# Reading a minibinder interface on a DUF2237 protein

The target, a bacterial DUF2237 domain-containing protein, has the sequence: MDPSKGADQGPKNVLGGPLALCGQNPITGFYRTGCCETGPLDRGSHTVCAQVTAAFLEFTRSRGNDLSTPLPWADFPGLKPGDRWCLCASRWLEAVAAGAAPPVDLQATHEAALRIVPLEALKRHALSRSPEASSDGTQPNQAS

The starting design is an 89-residue minibinder: MVTLKEVIEKFLEFLERLQKKNPNPELERIYRQFKRFKKVDEKSDQPFEFLESQMGRVLRLIDRNYKSREGKEFKRELQEIIKEVEELR

The site has an aromatic patch at target Phe30 and Tyr31, near Glu37, Leu41 and Arg43, and another at Trp73, in a short helix flanked by Leu71 and Asp75. Binder helix 3 spans both patches, while helix 2 meets Trp73 and helix 4 meets Leu41. All structures here are predicted, and each verdict on binding is computed from them rather than measured. Every mutant is built on, and compared with, the current lead, meaning the best design so far.

## The aromatic patches and target Leu41

F37W is predicted to be neutral, so the starting design stays the lead. Binder Phe37, in helix 2, rests against target Trp73, and tryptophan does the same. The larger ring fits but finds no new partner.

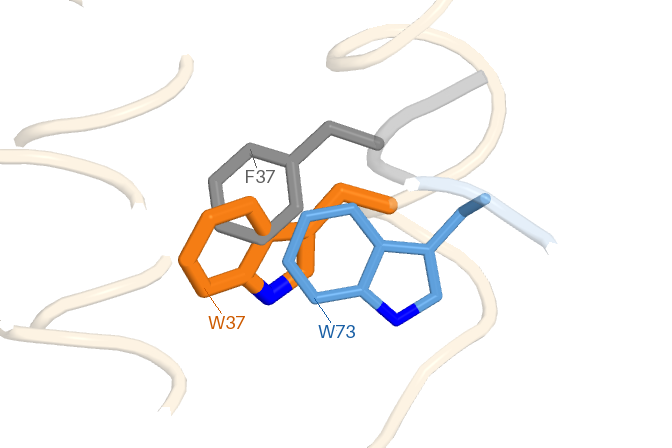
The F37W edit beside target Trp73, with the old side chain in gray, the new one in orange and the target in blue. Here and below, any dashes link polar atoms that lie close in one sampled model; the description keeps to bonds found in a majority of the models.

The mutant combining R36Y, S53Y and R57V scores far below the lead and cannot be placed reliably on the target. In the lead, binder Arg36 grazes target Pro72, while Ser53 and Arg57 of helix 3 lie against target Phe30 and Tyr31, respectively, and hydrogen-bond to their backbones. Tyrosine may be too bulky for serine's place, and valine has no side-chain donor, but the effects cannot be separated.

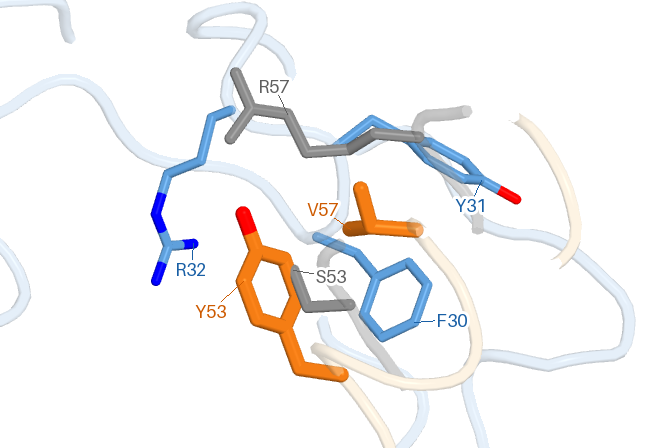
S53Y and R57V with target Phe30, Tyr31 and Arg32.

I82M, in helix 4, is computed to be unfavorable. Binder Ile82 packs against target Leu41, whereas the methionine mutant has no dependable bound structure. Both residues are hydrophobic, so the stiffer, branched shape of isoleucine may be what matters.

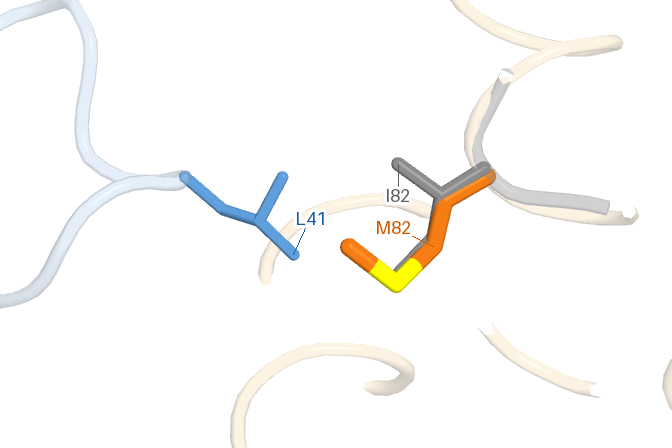
I82M next to target Leu41.

Together, F37P, Q46R and E52W are predicted to be harmful, and the binding mode becomes uncertain. The original residues contact target Trp73, Leu71 and Arg43, respectively. Proline could disrupt helix 2, and tryptophan cannot reproduce the salt bridge from binder Glu52 to target Arg43.

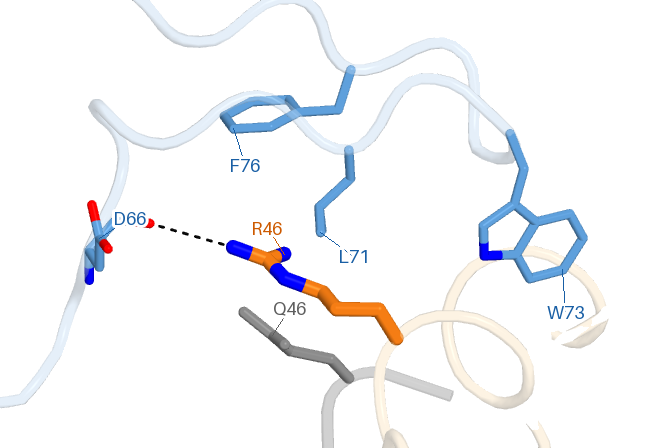
Q46R among target Asp66, Leu71, Trp73 and Phe76.

## Helix 3 at target Phe30 and Tyr31

R57F is predicted to be harmless, though it does not displace the lead. Binder Phe57 gives up arginine's hydrogen bond to the backbone of target Tyr31, but packs against that residue and target Thr33. The ring's broad face may make up for the missing bond.

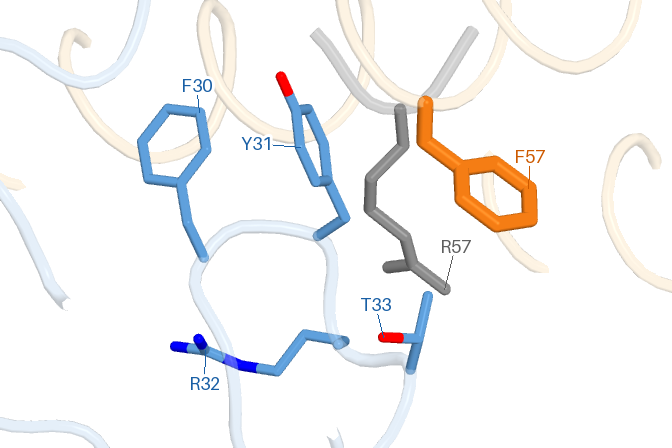
R57F with target Phe30, Tyr31, Arg32 and Thr33.

R57K scores below the lead, with no trustworthy placement on the target. Lysine keeps the positive charge, so charge alone seems insufficient here. Arginine and phenylalanine both end in a flat group that could lie against target Tyr31, and lysine has none.

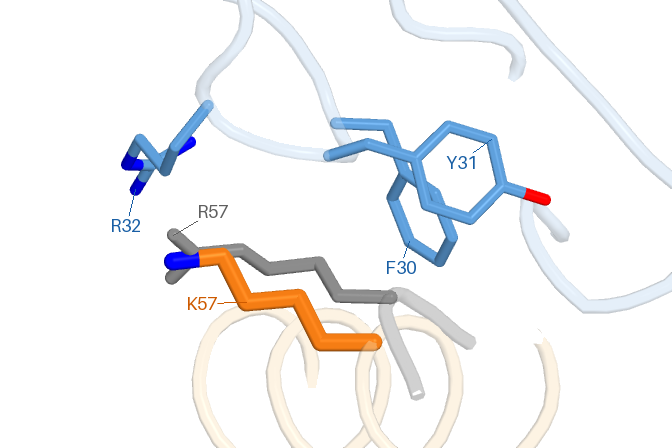
R57K near target Phe30, Tyr31 and Arg32.

G56A is computed to be favorable and becomes the current lead. Binder Gly56 only brushes target Tyr31 and Leu41, while alanine packs against both and against target Phe30. Its methyl group probably fills a small hydrophobic gap, and alanine also suits a helix better than glycine does.

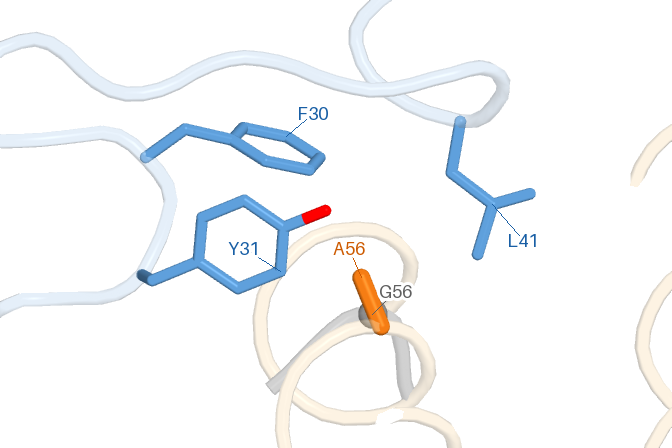
G56A among target Phe30, Tyr31 and Leu41.

With E49K, A56H and E86G, the design scores far below the new lead and its position on the target is unresolved. Binder Glu49 had only light contact with target Phe30 and His46, and Glu86 had no lasting partner. Crowding by histidine in the space that Ala56 occupies is a plausible cause, though unproven.

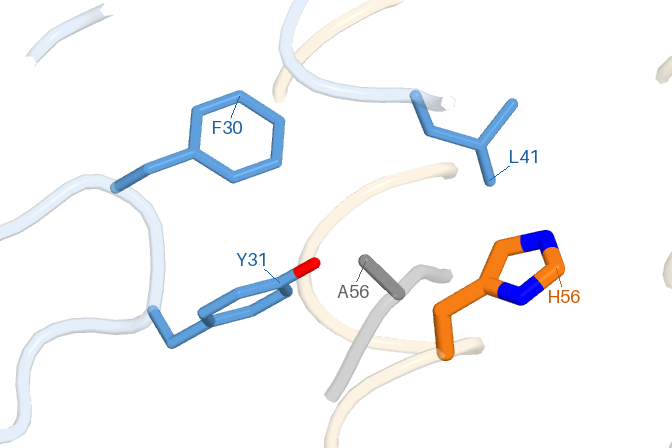
A56H with target Phe30, Tyr31 and Leu41.

E52G, M55F and R57N are jointly predicted to be strongly deleterious, again without a reliable complex. In this lead, binder Glu52 skims target Phe30, Leu41 and Arg43, and Met55 skims Leu41. Glycine may loosen helix 3, while asparagine is probably too short to cover target Tyr31 as Arg57 does.

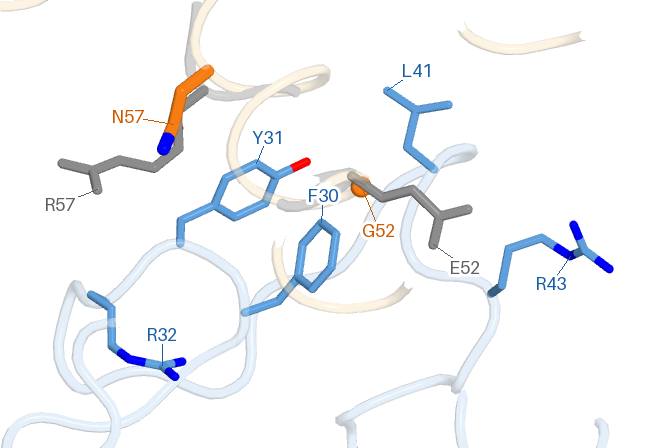
E52G and R57N with target Phe30, Tyr31, Arg32, Leu41 and Arg43.

The combination of Q46R, M55F and R57L is computed to be unfavorable. Binder Arg46 still packs against target Leu71 but lacks the hydrogen bond that glutamine makes to the backbone of target Asp66. Binder Leu57 likewise keeps contact with target Tyr31 without the backbone bond, and Phe55 reaches target Leu41 no better than methionine did. Polar contacts are thus lost with no evident gain in packing.

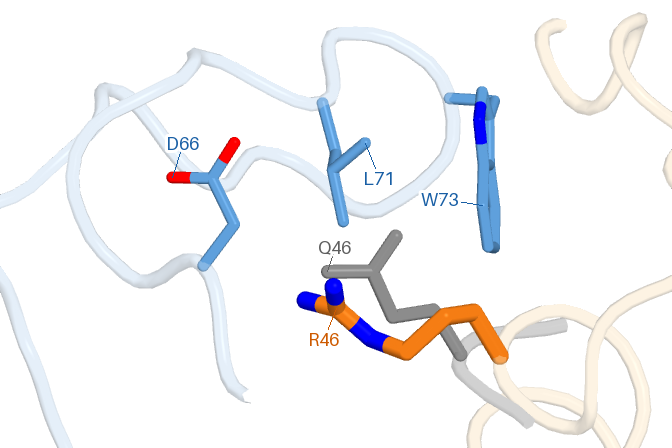
Q46R beside target Asp66, Leu71 and Trp73.

## Target Trp73 and the wider binding face

F37L, P47A and E86N together are predicted to be beneficial, and all are carried into the next lead. Binder Leu37 and Ala47 pack against target Trp73, as their predecessors did, and Asn86 in helix 4 comes into light contact with target Arg43. Elsewhere, binder Arg36 gains a hydrogen bond to the Trp73 backbone and a salt bridge with target Asp75, and binder Glu42 now meets Trp73. The new side chains may let the binder settle differently around the indole ring, although no single edit can be credited.

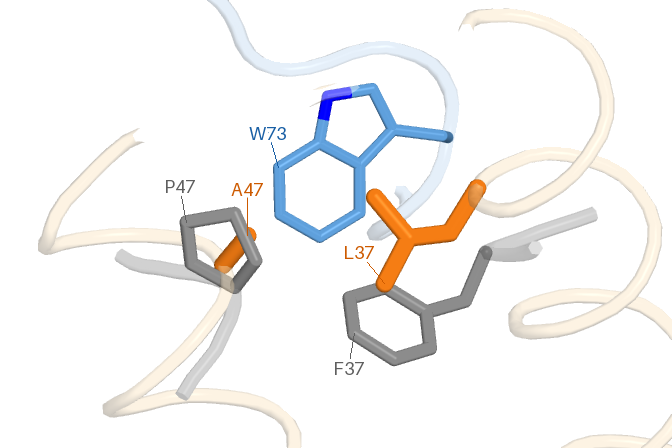
F37L and P47A around target Trp73.

A mutant carrying E49S, R57L and R60T scores far below this lead. Binder Ser49 loses faint contacts with target His46 and Cys88, and Leu57 retains packing on target Tyr31 but loses its backbone bond and the contact with Arg32. Binder Arg60 had lain against Tyr31 and formed a salt bridge with target Glu37, whereas short, uncharged threonine hardly reaches Tyr31. Binder Ser53 also loses its hydrogen bond and Ala56 its Tyr31 contact, suggesting that the whole patch loosens.

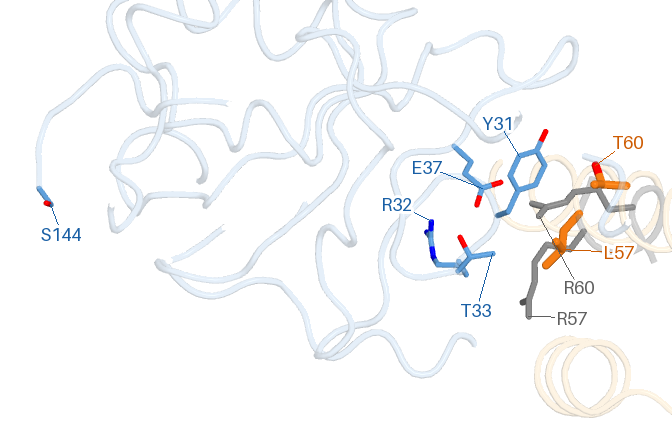
R60T and R57L near target Tyr31, Arg32, Thr33 and Glu37.

R36Q, Q46V and F50P are computed to be highly unfavorable as a set. Binder Gln36 keeps none of arginine's contacts with target Trp73 and Asp75, and Val46 leaves target Leu71. Binder Pro50 still touches target Trp73 and Ala74, but has no aromatic ring and may distort helix 3. Binder Glu49 moves against target His46, while Gln33 and Arg57 lose hydrogen bonds and Glu42 loses its packing.

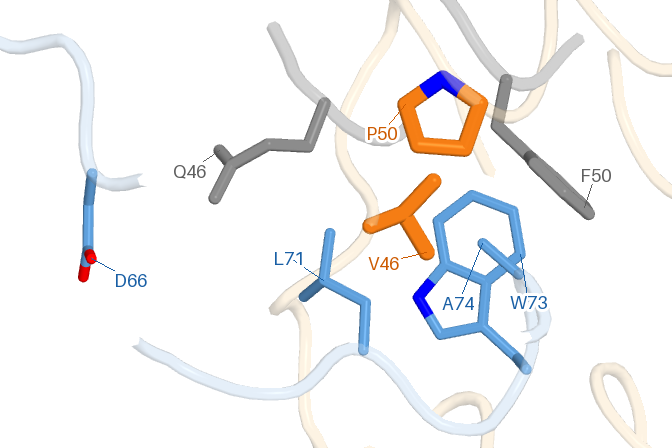
F50P and Q46V with target Asp66, Leu71, Trp73 and Ala74.

E6Q scores about level with the lead and is not retained. Neither side chain at this helix 1 position makes lasting contact with the target, which probably explains why the charge is dispensable.

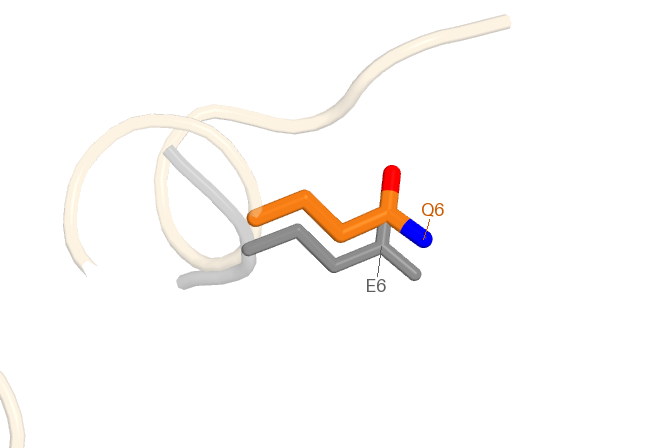
E6Q, with no target residue close enough to be drawn.

Combining R36D, Q46R and E49K is predicted to be very harmful. Binder Asp36 still touches target Trp73, but loses the backbone bond and replaces the salt bridge to target Asp75 with a like charge. Binder Arg46 keeps target Leu71 and bonds to the Asp66 backbone, while Lys49 has no regular partner. Hydrogen bonds from binder Gln33 and Ser53 also disappear. Repulsion near Asp75 may contribute, though it is not tested alone.

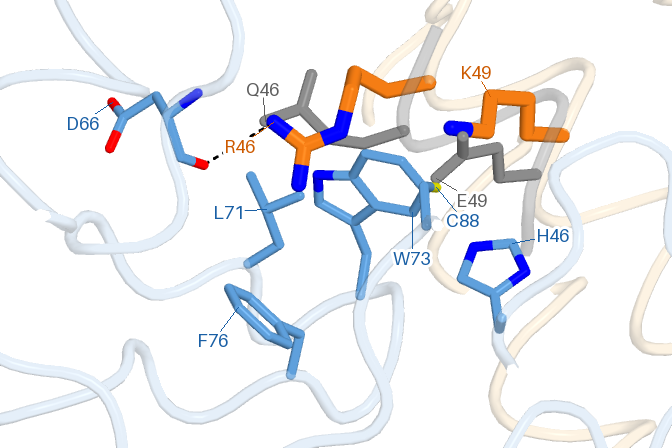
Q46R and E49K near target His46, Asp66, Leu71, Trp73, Phe76 and Cys88.

Q33N, R36M and K43Y together score above the lead and replace it. Binder Asn33 keeps the hydrogen bond to target Asp75 and trades one with the Ala74 backbone for packing against Trp73. Binder Met36 gives up arginine's polar bonds but lies against both target Pro72 and Trp73. Binder position 43, in a loop, stays off the target, and Glu42 loses its Trp73 contact. Nonpolar cover of these rings may outweigh the lost bonds, particularly as binder Arg29 pairs with Asp75 in this design.

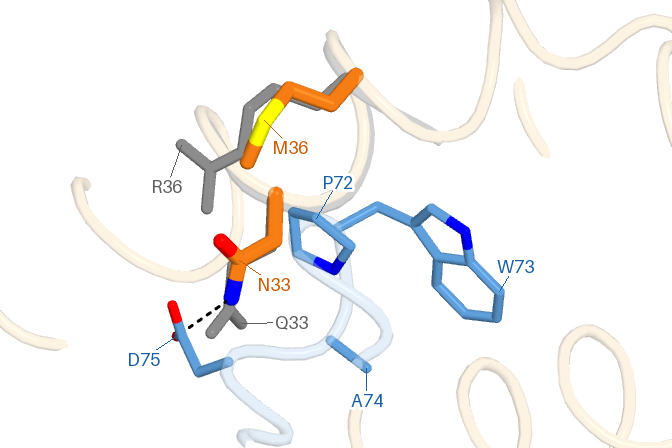
Q33N and R36M with target Pro72, Trp73, Ala74 and Asp75.

The mutant with A47W, E49N and S53L is computed to be strongly unfavorable. Binder Trp47 and Asn49 press more closely on target Trp73 and His46, respectively, and Leu53 covers target Phe30 and Tyr31 but loses serine's backbone bond. Further contacts appear, including a salt bridge from binder Asp45 to target Arg91. However, binder Arg29 and Asn33 both release target Asp75, and Asn33 leaves Trp73. The added bulk seems to shift the binder away from these established contacts.

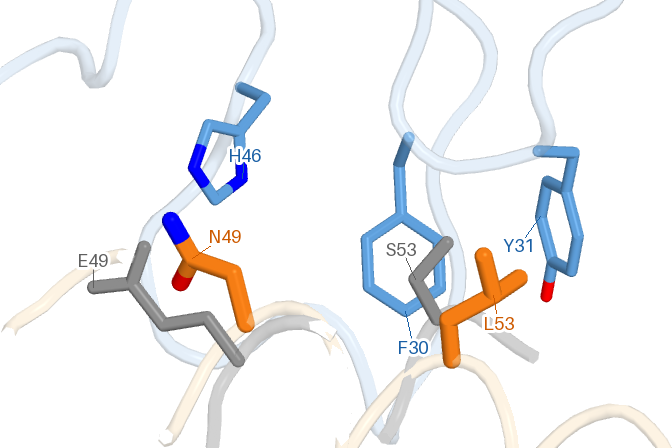
S53L and E49N beside target Phe30, Tyr31 and His46.

## What the target asks of a binder

The best design overall carries Q33N, R36M, F37L, K43Y, P47A, G56A and E86N. It scores far above the starting design, and its interface is predicted with confidence.

Its sequence is: MVTLKEVIEKFLEFLERLQKKNPNPELERIYRNFKMLKKVDEYSDQAFEFLESQMARVLRLIDRNYKSREGKEFKRELQEIIKEVNELR

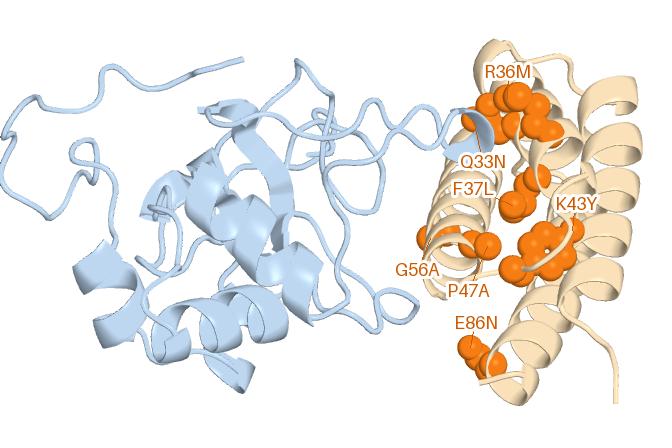
The final complex, with the target in pale blue, the binder in pale orange and side chains that differ from the start as orange spheres.

At target Pro72, Trp73 and Ala74, the predictions favor nonpolar cover from binder Met36, Leu37 and Phe50, with a small residue at 47. Around this patch, binder Arg29 and Asn33 complement target Asp75, and Gln46 meets target Leu71 and the Asp66 backbone.

At target Phe30 and Tyr31, they favor a small hydrogen-bonding serine at binder position 53, alanine at 56, and a large, flat-ended side chain at 57, either arginine or phenylalanine. Binder Arg60 and Arg64 pair with target Glu37 and Asp2. Branched binder Ile82 suits target Leu41, while binder Glu52 and Asn86 engage target Arg43. Binder Arg89 also lies against Arg43 despite their like charges, a contact that no edit tests.

The predictions argue most directly against lysine at binder position 57 and methionine at 82. With less certainty, because these edits come only in combinations, they also disfavor bulk at 47, 53 or 56, a negative charge at 36, a short side chain at 60, and proline or glycine introduced into the contacting helices.